Q: The target is a tetratricopeptide repeat protein from Desulfuromonadales: MSHDHISQLFIGIEEAKRGNTLLGMQLLNGLQEDSPHHRFYEAKAWFSYCLAKEKRDFRQAIASCQDAWEKKPDSSEICLALGRIYLLAGHRSAAIRVLQRGLEIDNNREIYRLLSSIGIRKSPVFGFLDRKNMVNIFTGRLFRRIGLR

The starting minibinder is: SLEAEVARYFTPEARAELLAFADMMFNNADTPEAKEELKDNFRAQLGQGSPVEDRIIQVALDHLDRRIAEEAQ

Folding the sequences together gives this model.
Amino acid sequence: MSHDHISQLFIGIEEAKRGNTLLGMQLLNGLQEDSPHHRFYEAKAWFSYCLAKEKRDFRQAIASCQDAWEKKPDSSEICLALGRIYLLAGHRSAAIRVLQRGLEIDNNREIYRLLSSIGIRKSPVFGFLDRKNMVNIFTGRLFRRIGLR
Amino acid sequence: SLEAEVARYFTPEARAELLAFADMMFNNADTPEAKEELKDNFRAQLGQGSPVEDRIIQVALDHLDRRIAEEAQ
Repeated sequence: MSHDHISQLFIGIEEAKRGNTLLGMQLLNGLQEDSPHHRFYEAKAWFSYCLAKEKRDFRQAIASCQDAWEKKPDSSEICLALGRIYLLAGHRSAAIRVLQRGLEIDNNREIYRLLSSIGIRKSPVFGFLDRKNMVNIFTGRLFRRIGLR
Repeated sequence: SLEAEVARYFTPEARAELLAFADMMFNNADTPEAKEELKDNFRAQLGQGSPVEDRIIQVALDHLDRRIAEEAQ
């Protein structure tokens, strides 16, 4: 993938996440072909979100985003995109479940913010038995990522 | 200095991530006892690594103290 295509992929994802879904759709549409970039399936997930918002074909958008998740099941970013598609579709329970599964994968800040914004205060993912473990896991991941461990 | 090392590793992005996590855990703690227990869970991380790590954990503890104080008003 050329440097221009890599930039387009990253910009397209960011514009989709900001709600500029028409621009996101344009930028991400050209990247759906033979591109093995590690964020390819995340780009497909965000393209599905753009289609959901612009075209309101939620069944197709959900199916496409689920396909992306099956290809890269370790991506909390795809969980975030799918959760946002479910919210657009009015499927609140499905959105909560997939967002919580995303938090089982890593410390996705945007999933935390989205769950908080829709009023989720008791998350089954965090389980009252596992709060100590969640803090320990989070701090370990953070310190590793910023280079302290 | 410790301050310089903290600034080197504790970027604005890392700070935002830490505080978002702390807020989410705080919002899920339904009772004052659960909020104090959350602070204890962060305190348990102190002394497990470097002084830089301890300083970052203290940022979360200070934030939780502010949230508790705000609720008491």

A: All structures and outcomes here come from computational prediction rather than experiment.

Q: Binder A16 has no steady contact, while Q45 hydrogen-bonds to target T139. Does binding survive A16→E + Q45→M intact?

A: Yes, and it is predicted to improve, so both swaps stay. E16 forms a salt bridge with target R113, and M45 rests against target N136. Either could explain the gain.

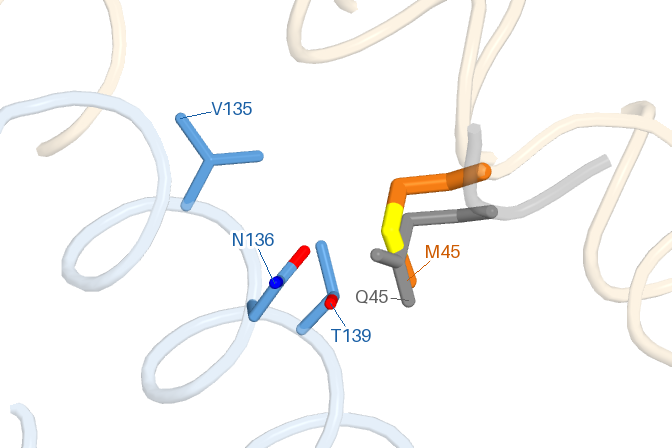
Q45→M beside target V135, N136 and T139, with the old side chain gray, the new one orange and target residues blue. Throughout, dashed lines are the polar contacts of just the one model drawn; the text follows the consensus of the predictions, so the two can differ.

Q: Binder Q48, in a loop, has no lasting target contact. If built, would Q48→N beat the best design so far?

A: Probably not; they'd be even. N48 also finds no partner, so Q48 stays.

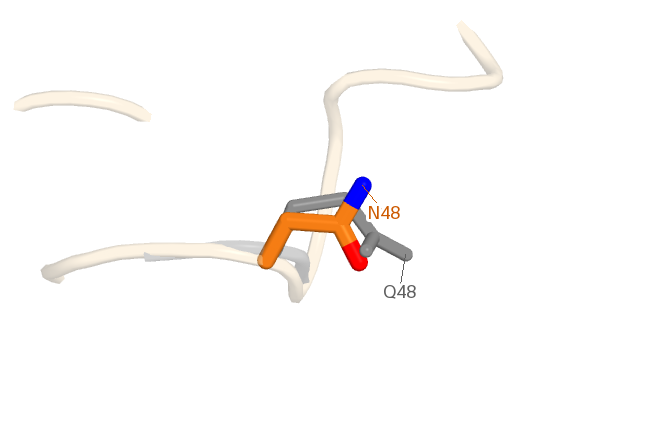
Q48→N, with no target residue close enough to draw.

Q: Binder E17 touches target N107, F138 and R145; M24 meets target Y112, L115 and F126; A34 has no steady partner. After E17→D + M24→F + A34→E, is binding more or less avid?

A: More avid, the prediction suggests, and all three carry forward. D17 bridges target R109 and R145, F24 adds target S116, I120 and M134, and E34 only grazes target R131. Charge pairing and broader packing may both contribute.

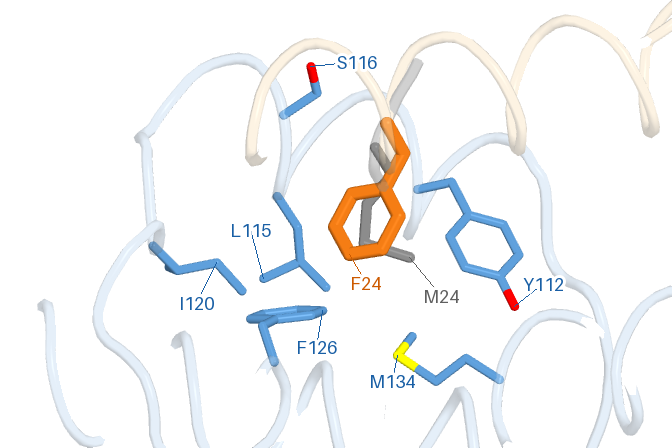
M24→F among target Y112, L115, S116, I120, F126 and M134.

Q: In helix 2, binder N28 leans on target R121 and makes a backbone hydrogen bond with target R131. Does binding withstand N28→D?

A: Yes, and predicted binding improves, so D28 is kept. It adds a salt bridge to target R131 and backbone-mediated hydrogen bonds with target R121 and K122. A negative charge likely suits this basic patch.

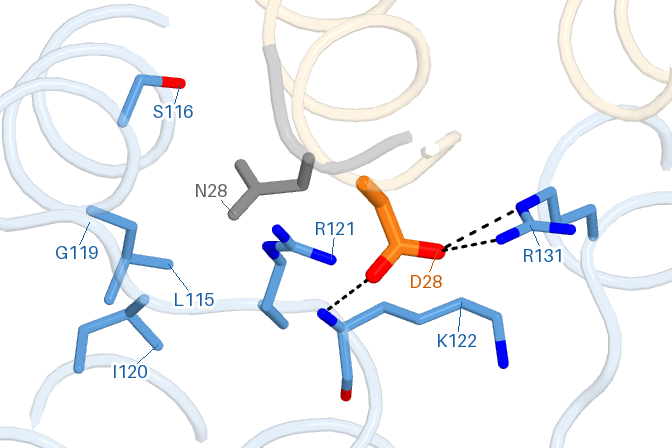
N28→D near target R121, K122 and R131.

Q: Binder M25 lies against target R131 and M134. Would an M25→Y variant outdo the best design so far?

A: Probably not; it is predicted to fall far short. Y25 only brushes target Y112, S123 and F126, and binder D28 loses its backbone hydrogen bond to target R131. The rigid ring may not fit where flexible methionine does.

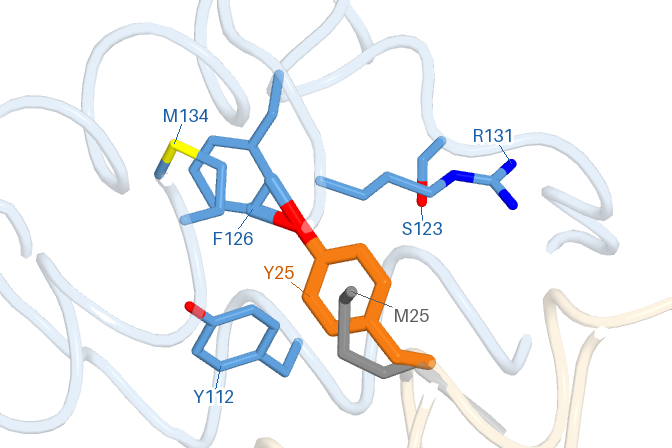
M25→Y with target Y112, S123, F126, R131 and M134.

Q: Binder D23 just grazes target S116. Does D23→S make binding tighter or looser?

A: Much looser, as modelled. S23 grazes the same residue, while binder E16 loses target R113 and binder F24 loses target K122. The local contacts don't explain the drop.

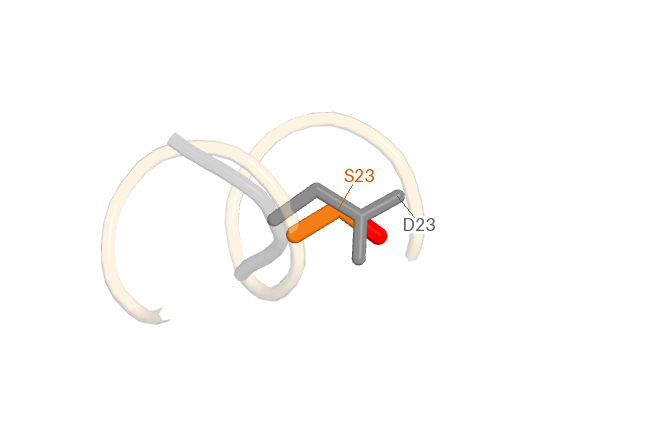
D23→S, with no target residue within drawing range.

Q: Binder Y9 meets target I146, G147 and L148, and F21 nestles among target Y112, M134, V135 and F138. Does binding survive Y9→F + F21→L intact?

A: No, predicted binding weakens sharply. F9 keeps its partners, but L21 loses target M134 and V135. The smaller side chain at 21 is the likelier culprit, though neither swap is isolated.

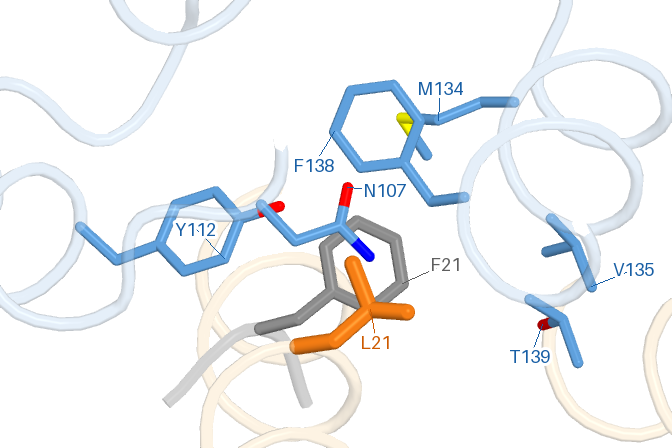
F21→L facing target Y112, M134, V135 and F138.

Q: Binder D17 pairs with target R109 and R145. Assuming the D17→E variant were built, would it come out ahead?

A: Probably not; it is expected to bind far worse. E17 keeps target R145 but trades R109 for N107 and F138. Since the charge is unchanged, aspartate's shorter reach probably positions it better between the arginines.

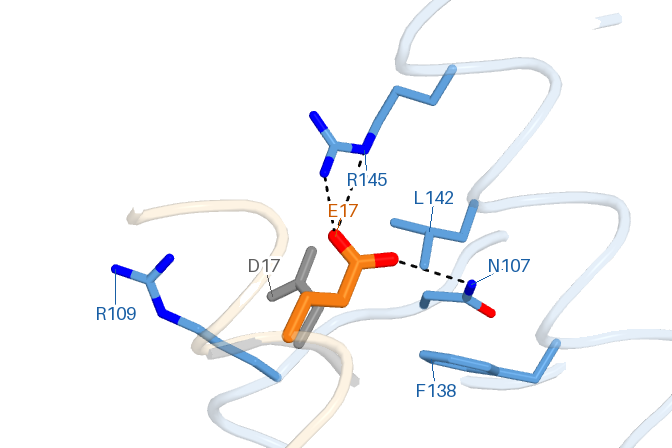
D17→E amid target N107, R109, F138 and R145.

Q: Binder A14 skims target L142, R145 and I146; L18 contacts target F138 and L142; I56 touches target F143. After A14→E + L18→F + I56→T, is binding more or less avid?

A: Far less avid, by prediction. The variant cannot be placed reliably on the target, so its contacts are unknown. Added charge, crowding or lost hydrophobic packing could each be responsible.

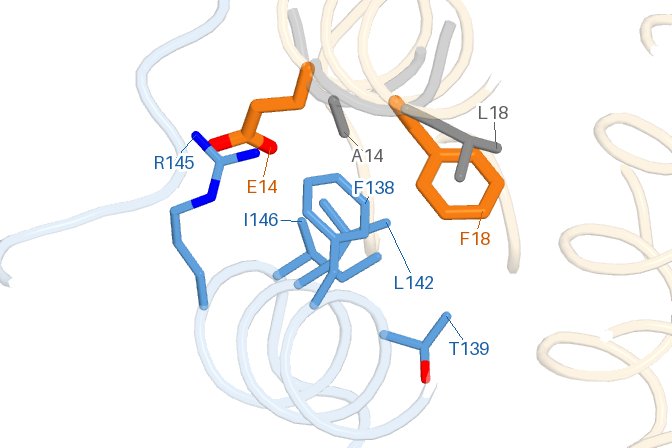
L18→F and A14→E, laid onto the earlier design's pose, near target F138, L142, R145 and I146.

Q: In helix 1, binder Y9 still rests on target I146, G147 and L148. Does binding hold up under Y9→L?

A: Yes, and it is computed to improve, so L9 joins the best design so far. It keeps target I146 and L148 and drops G147. Leucine may fit these aliphatic neighbors better, though no new contact explains the gain.

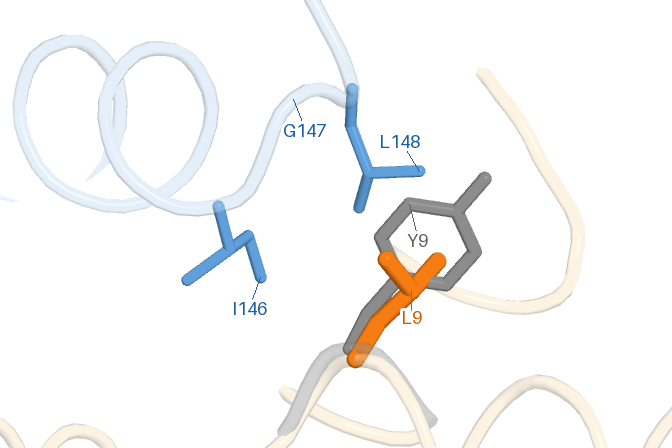
Y9→L beside target I146, G147 and L148.

Q: Binder F24 now touches target Y112, L115, R121, K122 and F126. Would F24→L beat the best design so far?

A: Probably not; predicted binding falls steeply. L24 gains target S116 but loses R121 and K122, and binder D28 loses its bonds to target R121. The larger ring likely helps seat this whole region.

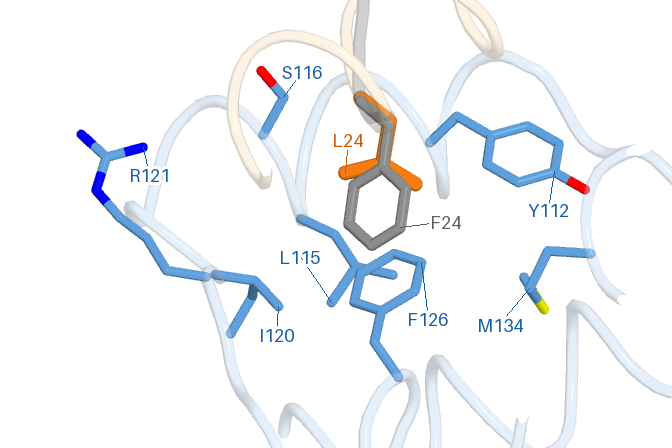
F24→L among target Y112, L115, S116, R121 and F126.

Q: Neither binder F26 nor Q48 steadily touches the target. After F26→Y + Q48→N, is binding stronger or weaker?

A: Apparently neither; modelled binding looks unchanged. Both replacements also lack steady contacts, which probably explains it, and neither is kept.

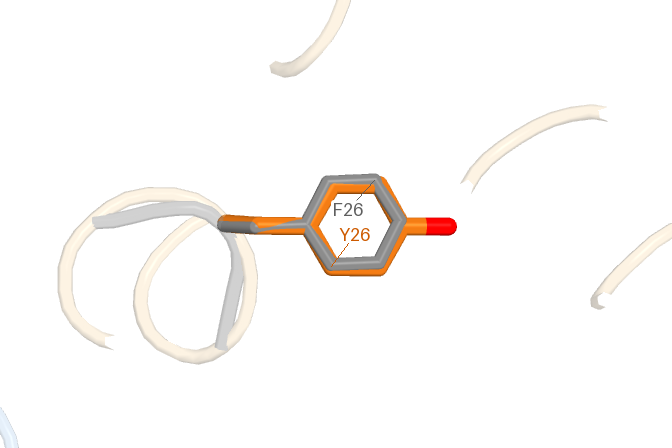
F26→Y, with no target residue near enough to show.

Q: In helix 3, binder M45 now only brushes target V135, N136, T139 and R149. Does binding survive M45→P intact?

A: No, it is predicted to weaken greatly. P45 has no steady partner, and binder F24 loses target R121 and K122. Proline lacks the backbone hydrogen a helix needs, so it may distort the binder.

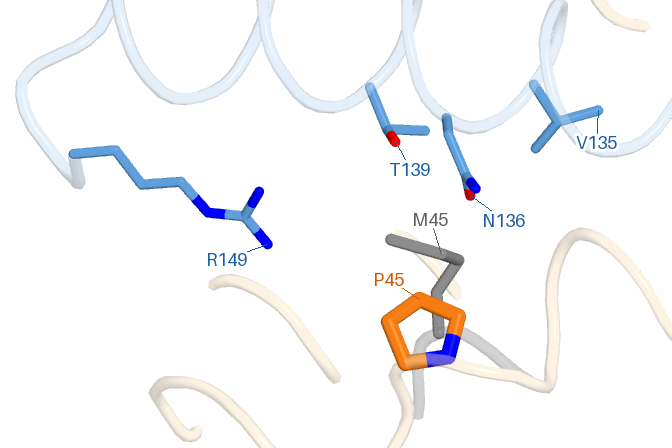
M45→P near target V135, N136, T139 and R149.

Q: Binder Q48 still has no lasting partner. Would Q48→N alone beat the best design so far now?

A: Probably not; they are predicted to tie, and Q48 remains. N48 stays off the target, and small contact shifts at binder L9 and D28 seem to matter little.

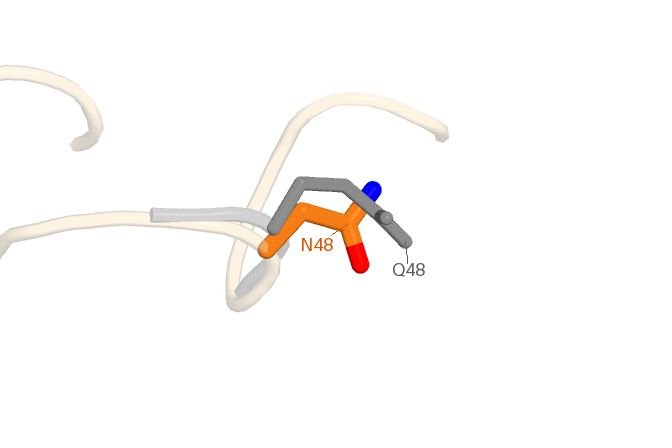
Q48→N, with no target residue in drawing range.

Q: Binder A14 lightly touches target L142, R145 and I146. After A14→T, does the binder hold on more or less avidly?

A: Apparently neither; computed binding is about level, so A14 stays. T14 settles against target L142, but binder L9 loses target I146 and binder E16 loses target R109, perhaps cancelling any benefit.

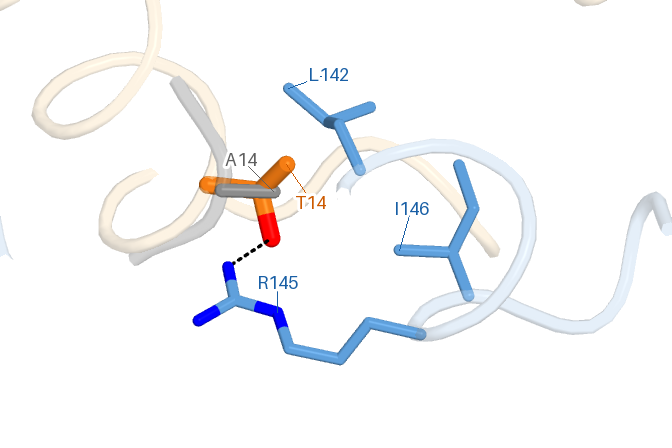
A14→T beside target L142, R145 and I146.

Q: Binder D17 still bridges target R109 and R145. With L9 in place, does binding survive D17→E?

A: No, predicted binding again drops sharply. E17 once more exchanges target R109 for N107 and F138, and binder F24 loses target R121 and K122. This supports the idea that side-chain length matters here.

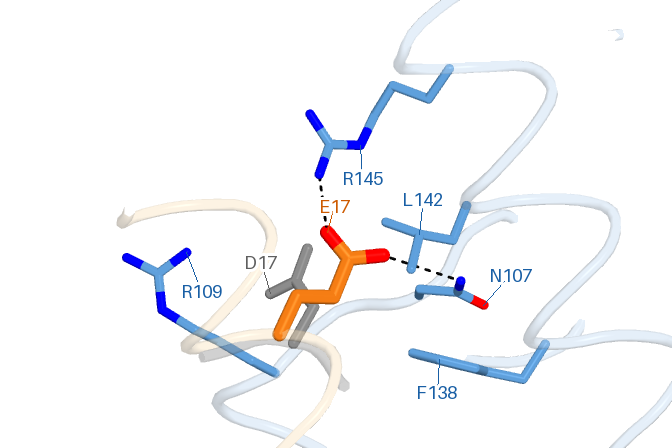
D17→E with target N107, R109, F138 and R145.

Q: Which design is best overall?

A: The one carrying Y9→L + A16→E + E17→D + M24→F + N28→D + A34→E + Q45→M. It is predicted to bind far better than the start, with a confidently modelled interface.

Its sequence is: SLEAEVARLFTPEAREDLLAFADFMFNDADTPEEKEELKDNFRAMLGQGSPVEDRIIQVALDHLDRRIAEEAQ

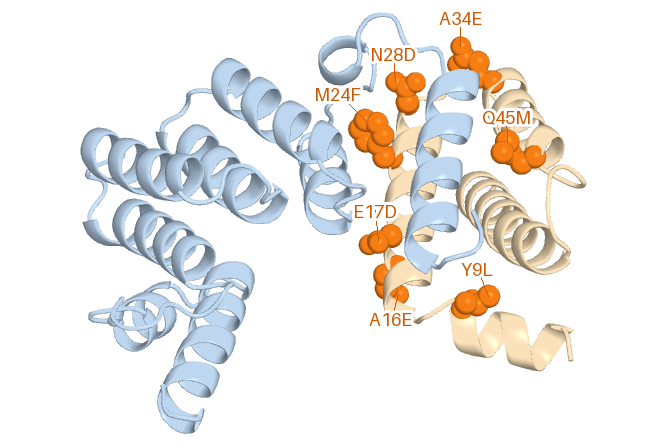
The final complex, with the target pale blue, the binder pale orange and side chains that differ from the start as orange spheres.

Q: What does this target want from a binder?

A: The predictions favor a hydrophobic face on helix 2, flanked by acids. Binder F21 and F24 lay aromatic rings on the surface around target Y112, F126 and F138, supported by binder L18 and flexible M25. At one end, short, acidic D17 pairs with target R109 and R145, while E16 reaches target R113. At the other, D28 engages target R121, K122 and R131.

Beyond that helix, leucine is favored over tyrosine at binder position 9, against target I146 and L148. Binder N41 and F42 cover target V135, and binder V52, E53, I56 and I57 meet the patch formed by target F143, L148 and R149, though none of these six is varied alone.

The predictions disfavor glutamate at binder position 17, serine at 23, leucine at 24, tyrosine at 25, proline at 45 and, less certainly, leucine at 21. Conservative swaps at 26 and 48 look neutral, but positions 23 and 45 suggest that a residue with little target contact is not always free to change.